Q: How does an antibody grip a surface crowded with positively charged lysines and arginines, yet broken by greasy patches and exposed backbone? That is the problem posed by this site on holo-[acyl-carrier-protein] synthase from unclassified Candidatus Omnitrophota.

The target sequence, possibly a single domain, is: MKILQGIDLVKISRMEAAIKRGGKRFLERVFSKAERKYCSGKRMMFEHYAARFAAKEALIKATGIRLKKGQRLAEIEVRHEKTGKPFLSLTTAMRRAARLDARDRVELSIAHEREYAIANVVIVKPR

The starting antibody Fv is: VH: QVQLQESGPGLVKPSETLSLTCTVSGYSSSRYVFYNWIRQPFGKGLEWMGYIDNEGDTSFNPSLKNRVTISRDTSKNQFSLKLSSVTAADTAVYYCARTDVDDDKDYWGQGTTVTVSS VL: DIQMTQSPSSLSASVGDRVTITCRASQDVYGALNWYQQKPGKAPKLLIYYADSLQSGVPSRFSGSGSGTDYTFTISSLQPEDIATYFCQQTFYAPLTFGGGTKLEIK

Backbone model:
Amino acid sequence: MKILQGIDLVKISRMEAAIKRGGKRFLERVFSKAERKYCSGKRMMFEHYAARFAAKEALIKATGIRLKKGQRLAEIEVRHEKTGKPFLSLTTAMRRAARLDARDRVELSIAHEREYAIANVVIVKPR
Amino acid sequence: QVQLQESGPGLVKPSETLSLTCTVSGYSSSRYVFYNWIRQPFGKGLEWMGYIDNEGDTSFNPSLKNRVTISRDTSKNQFSLKLSSVTAADTAVYYCARTDVDDDKDYWGQGTTVTVSS
Amino acid sequence: DIQMTQSPSSLSASVGDRVTITCRASQDVYGALNWYQQKPGKAPKLLIYYADSLQSGVPSRFSGSGSGTDYTFTISSLQPEDIATYFCQQTFYAPLTFGGGTKLEIK
């Protein structure tokens, strides 16, 4: 059994600045269409964006992947179960790049308070 | 296939509260959903009034000066609009609309006319 | 609030013409812009979302483009059934404001 872990802390105001500086191109590279539809128009939209960014960065830290040309953070998608529990959904290509197979368990936890969003990813590889 | 239908009184007296319900039928697998209310005064444009999402988060148009409440009853597959202290200016066609984020679907009711008159 | 300035307010064109409608946002909306078609007595119908994505089942003669504050909706070859009022809507900042609309008529 092998355990991988990653954590990332994102200042919400820096996420707002990054979106405003990078515009539509930044949003499309970093966030899936579903994530952008969910976050945009919300009262606290930059908090929601920051949390998702932190989750993607935490996964990258846990797996050690380096994105190749043409691969985007948008391929690491934050979704929620009916219970409201967040989880990561990866494209097939991104799952392969992260060396994640069907037996691997990827657990995500997100919190935010005041100025920051934080995400933790724990991966359990049963062998 | 999702369908939406507005219901409620078509006539409301000034200073009273306008109350509408949107009944949602059919099935969608979308996990993220926005439930919106939009109105259109006769011969005029569309005005977004607000939303409630599937997590209970709300946002309202500040032009409505806190007169708007949007709520859900998930057991009945309904979401509702309340607009307080109505005047003749609130006379419009009222639409409910649903945006399914996961499958890029957009659903509208056929609209209901609400007249504010003595 | 983001103000959406839509032009023209009305337009008359012939079948087969290329039709262009524009929306200008008072600030960047990062491509979060929808285009709707509304026929008399009917609810609006979404045609284009995220500036340039065609909704399922919408004919390919409809298209959208733009970024920043300036967005364009195009009908490449006008058909008789395209008589309607067209609205843009930005969806980045609440309140999710609509443009004033463009009434399209056939000559």

A: Its loops have to match both charge and shape. All structures and binding changes here are computed, not measured. H: and L: mark the antibody's heavy and light chains, each numbered sequentially, and residues without a prefix belong to the target.

Q: In CDR-L3, L:Phe92 rests against Ser40, Met45 and Phe46, and its backbone hydrogen-bonds to that of Gly41. How does L:Phe92Val change predicted affinity?

A: It falls sharply, and no reliable pose emerges. Valine is probably too short to cover this largely nonpolar patch.

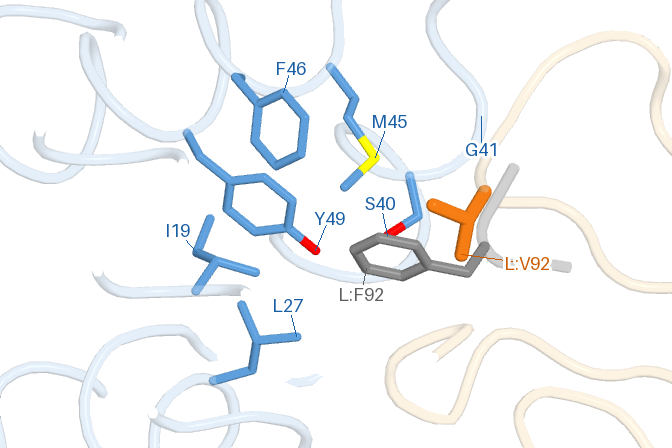
L:Phe92Val near Ser40, Met45 and Phe46, with the old side chain gray, the new one orange and target residues blue. Each close-up shows one of several predicted models, with close polar atoms joined by dashes; only those that persist from model to model count as bonds in the text.

Q: Is predicted binding better after L:Phe92Tyr, which adds a hydroxyl to that same ring?

A: No, much worse, with the placement uncertain. The patch may lack room or a partner for the hydroxyl, so an aromatic ring alone seems insufficient.

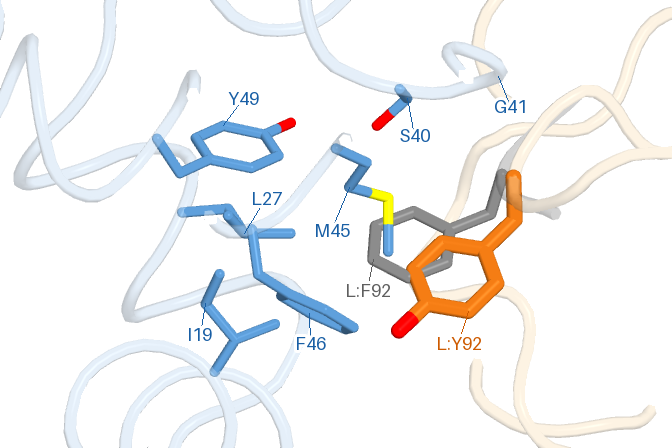
L:Phe92Tyr near Ser40, Met45 and Phe46.

Q: L:Tyr30 in CDR-L1 lies against Ile19, Lys20, Gly23 and Leu27. True or false: L:Tyr30Phe weakens predicted binding.

A: False, it strengthens it, and this becomes the parent sequence, the base for further changes. Phenylalanine keeps the same neighbors, suggesting that the ring does the work and the hydroxyl is a burden on this greasy surface.

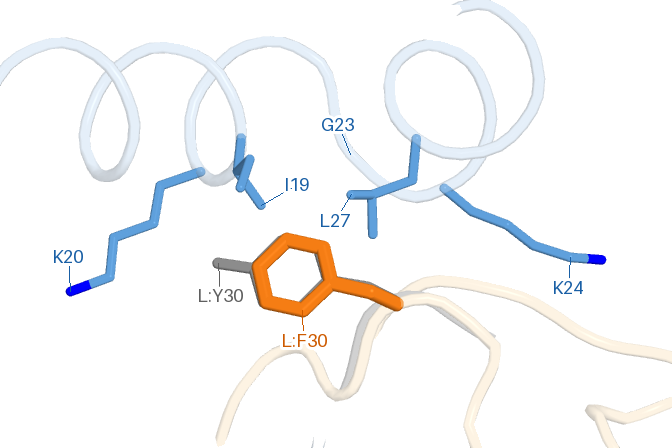
L:Tyr30Phe beside Ile19, Lys20, Gly23 and Leu27.

Q: L:Asp52 in CDR-L2 forms a salt bridge with Lys24. What does L:Asp52Ser do to predicted affinity?

A: It drops steeply, with no dependable pose. Losing the negative charge that pairs with the lysine is the likely cause.

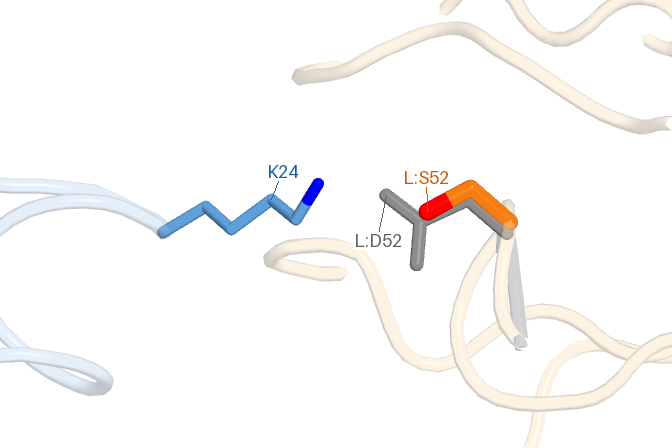
L:Asp52Ser near Lys24, with the variant laid onto the parent's pose.

Q: In CDR-H2, H:Glu55 hydrogen-bonds to Tyr38 and H:Thr58 grazes Arg43, while L:Gly31 in CDR-L1 brushes Lys24. Is predicted binding better with H:Glu55Thr, H:Thr58Ala and L:Gly31Leu together?

A: No, far worse, and the complex is poorly defined. A lost hydrogen bond or crowding by leucine could contribute, but the trial cannot separate the changes.

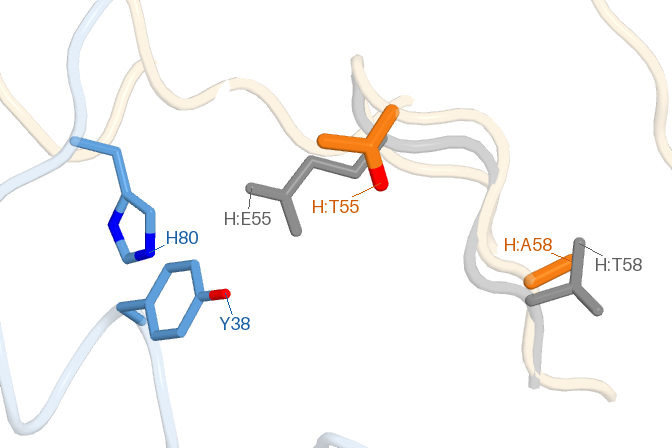
H:Glu55Thr and H:Thr58Ala with Tyr38 and His80, the variant laid onto the parent's pose.

Q: L:Ala32 in CDR-L1 has no lasting contact with the target. True or false: L:Ala32Trp weakens predicted binding.

A: True, greatly, and no trustworthy pose is found. The large indole may not fit between the loops and the target in this parent sequence.

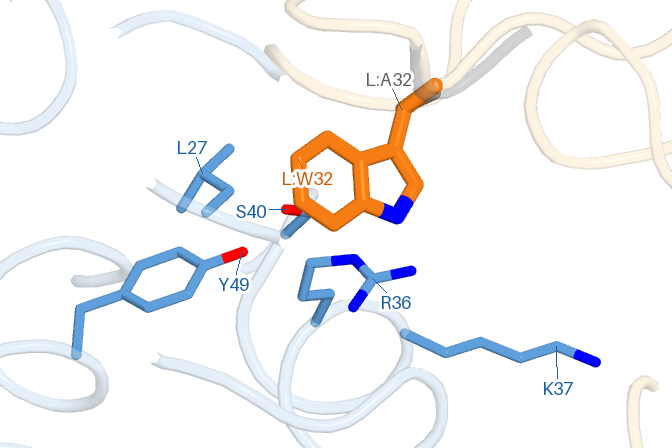
L:Ala32Trp near Arg36, Lys37 and Ser40, with the variant laid onto the parent's pose.

Q: In the current model, H:Tyr32 in CDR-H1 leans on Tyr38, H:Asp102 in CDR-H3 has no steady partner, and L:Leu96 in CDR-L3 skims Gly41. Describe predicted affinity after H:Tyr32Leu, H:Asp102Glu and L:Leu96Arg.

A: It rises, and all three enter the parent sequence. H:Leu32 touches Tyr38 and His80, while H:Glu102 stays unpaired. L:Arg96 lies against Gly41 and hydrogen-bonds to the backbone of Ser40 and Gly41, and H:Tyr51 gains a hydrogen bond to Arg43's backbone. Arginine suits exposed carbonyls even on a positive surface, but no single change can take the credit.

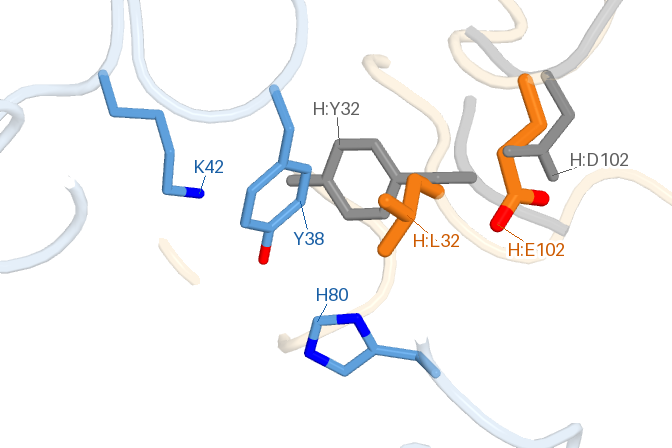
H:Tyr32Leu and H:Asp102Glu, with Tyr38, Lys42 and His80.

Q: L:Ala32 still lacks a steady contact. Is predicted binding better after L:Ala32Trp in this parent sequence?

A: No, it is worse. The antibody adopts a different pose, with the tryptophan on Ile19, Lys20 and Gly23. That is the patch L:Phe30 occupies in the parent, so the new ring may disrupt a good arrangement.

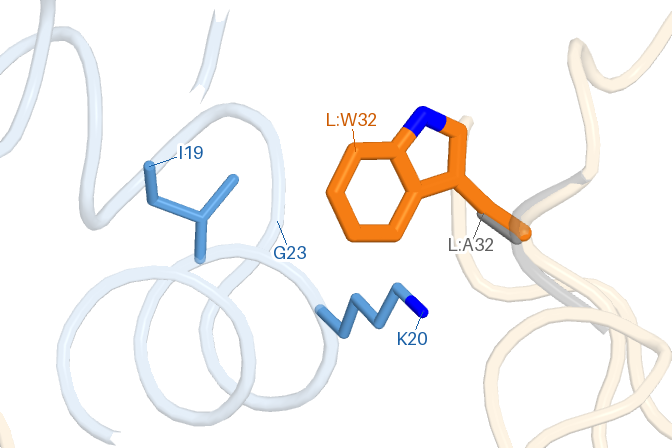
L:Ala32Trp beside Ile19, Lys20 and Gly23, with the parent laid onto the new pose.

Q: L:Phe30 covers Ile19, Lys20, Gly23 and Leu27. True or false: L:Phe30Ile weakens predicted binding.

A: True, by a wide margin. The pose shifts, and isoleucine only grazes Ile19, Lys20 and Met45. H:Arg31 also loses Glu81 and Lys82, and H:Leu32 loses His80. Since tyrosine and phenylalanine both cover the patch, it appears to need a flat ring as well as greasiness.

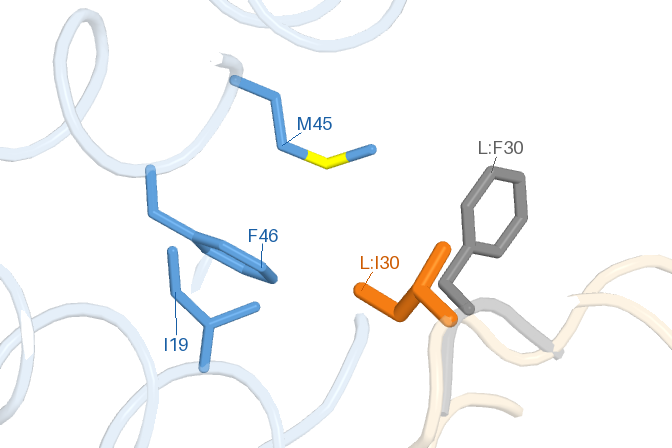
L:Phe30Ile near Ile19, Met45 and Phe46, with the parent laid onto the new pose.

Q: H:Ser59 in CDR-H2 just reaches Arg43. How does predicted affinity respond to H:Ser59Ala?

A: It rises, and the change is kept. Alanine settles against Arg43, although L:Arg96 loses its hydrogen bond to Ser40. A methyl group may suit the arginine's hydrocarbon stretch better than a hydroxyl does.

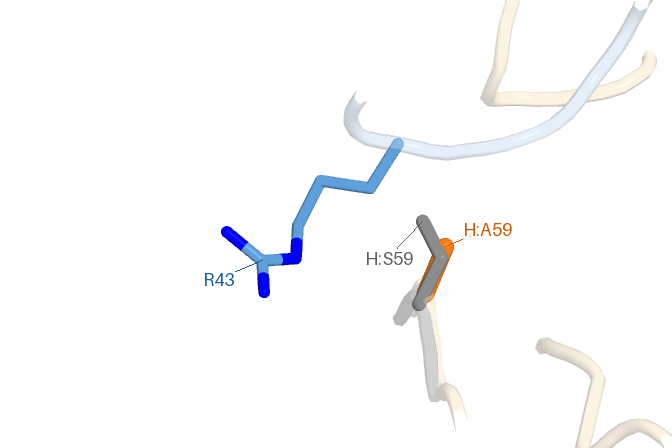
H:Ser59Ala beside Arg43.

Q: H:Phe34 in CDR-H1 sits against Tyr38 and Lys42. Is predicted binding better after H:Phe34Tyr?

A: No, about the same, so phenylalanine stays. Tyrosine keeps that packing and hydrogen-bonds to Lys42 and the backbone of Tyr38. However, H:Asp57 loses its salt bridge with Lys42, and H:Asp100 its backbone hydrogen bond to Lys37. Gains and losses seem to cancel.

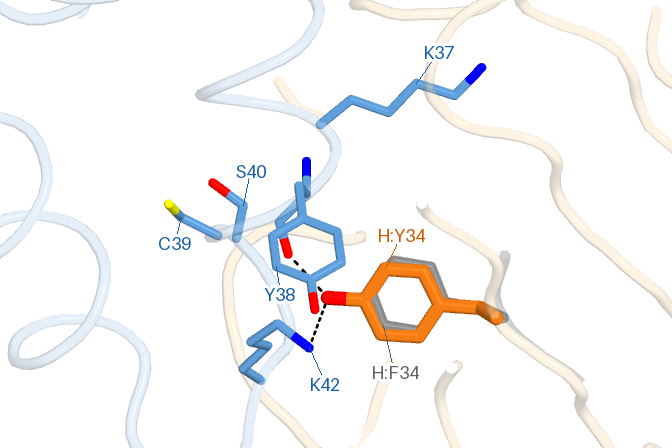
H:Phe34Tyr among Lys37, Tyr38 and Lys42.

Q: L:Arg96 lies on Gly41 and hydrogen-bonds to its backbone. True or false: L:Arg96Tyr weakens predicted binding.

A: True, severely, leaving the pose in doubt. A rigid ring probably cannot copy arginine's reach to the backbone, and may crowd a space that accepts the smaller leucine.

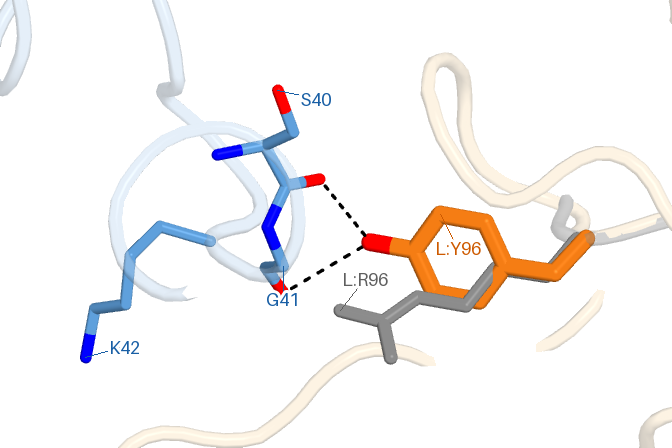
L:Arg96Tyr near Ser40, Gly41 and Lys42.

Q: H:Glu55 hydrogen-bonds to Tyr38, H:Val101 in CDR-H3 contacts Ala34, Lys37 and Tyr38, and L:Arg96 holds Gly41. What happens to predicted affinity with H:Glu55Tyr, H:Val101Glu and L:Arg96Tyr?

A: It plunges, with no convincing placement. L:Arg96Tyr does that alone, so the trial says little about the heavy-chain changes.

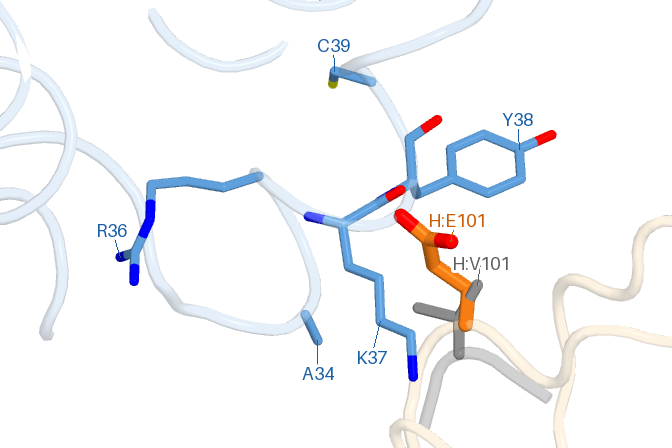
H:Val101Glu near Ala34, Lys37 and Tyr38, with the variant laid onto the parent's pose.

Q: L:Pro95 in CDR-L3 makes no steady target contact. Is predicted binding better after L:Pro95Ile?

A: Better, yes, and it joins the parent sequence. Isoleucine has no steady contact either, but L:Phe92 gains Leu27, L:Ala94 gains Lys42, and H:Phe34 trades Tyr38 for Gly41. H:Arg31 loses Glu81, and H:Leu32 loses His80. The effect looks indirect: removing proline's constraint may let the loop settle differently.

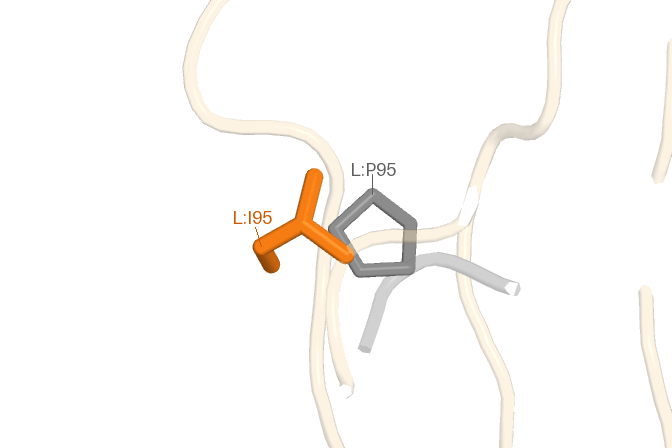
L:Pro95Ile, with no target residue close enough to be drawn.

Q: L:Ala32 remains without a steady partner. True or false: L:Ala32Trp weakens predicted binding in this parent sequence.

A: False, it now strengthens it and is kept. The indole lies against Arg36, Lys37 and Ser40, and L:Tyr50 gains packing on Lys37. A broad ring suits those long basic side chains. Since its previous trial, only H:Ser59Ala and L:Pro95Ile have been added, so one or both presumably let it fit.

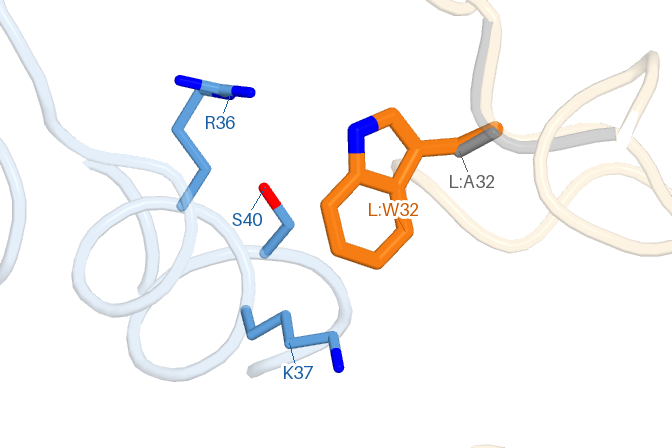
L:Ala32Trp against Arg36, Lys37 and Ser40.

Q: Which design comes out best overall?

A: This last one, with far stronger predicted binding than the start and a confidently modelled interface. It carries H:Tyr32Leu, H:Ser59Ala, H:Asp102Glu, L:Tyr30Phe, L:Ala32Trp, L:Pro95Ile and L:Leu96Arg.

Its sequence is: VH: QVQLQESGPGLVKPSETLSLTCTVSGYSSSRLVFYNWIRQPFGKGLEWMGYIDNEGDTAFNPSLKNRVTISRDTSKNQFSLKLSSVTAADTAVYYCARTDVEDDKDYWGQGTTVTVSS VL: DIQMTQSPSSLSASVGDRVTITCRASQDVFGWLNWYQQKPGKAPKLLIYYADSLQSGVPSRFSGSGSGTDYTFTISSLQPEDIATYFCQQTFYAIRTFGGGTKLEIK

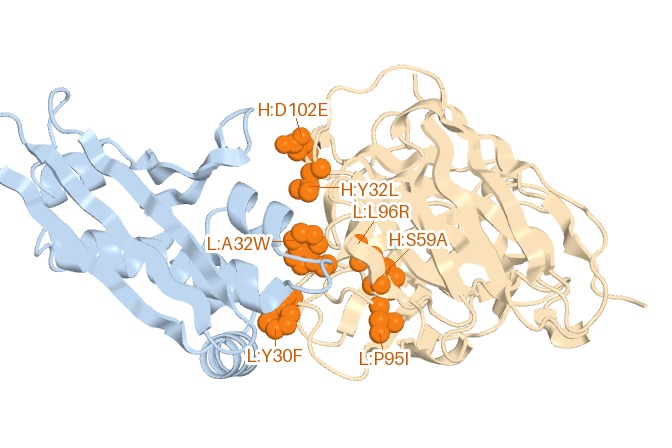
The final complex, with the target pale blue, the antibody pale orange and side chains that differ from the start as orange spheres.

Q: What does this target want from a binder?

A: The predictions favor phenylalanine at L:30, over Ile19, Lys20, Gly23 and Leu27, and at L:92, beside Leu27, Ser40 and Met45. They favor arginine at L:96, reaching Gly41's backbone, and alanine at H:59. Tryptophan at L:32 helps only in the background containing H:Ala59 and L:Ile95.

Acidic side chains meet the positive charges in the final model: H:Asp53 pairs with Lys42, H:Asp57 with Arg43, and H:Asp104 with Lys37. L:Asp52 also looks worth keeping, although its bridge to Lys24 does not appear in that model.

The predictions disfavor branched aliphatic side chains or ring hydroxyls at L:30 and L:92, tyrosine at L:96, and bulk at L:32 without surroundings that accommodate it.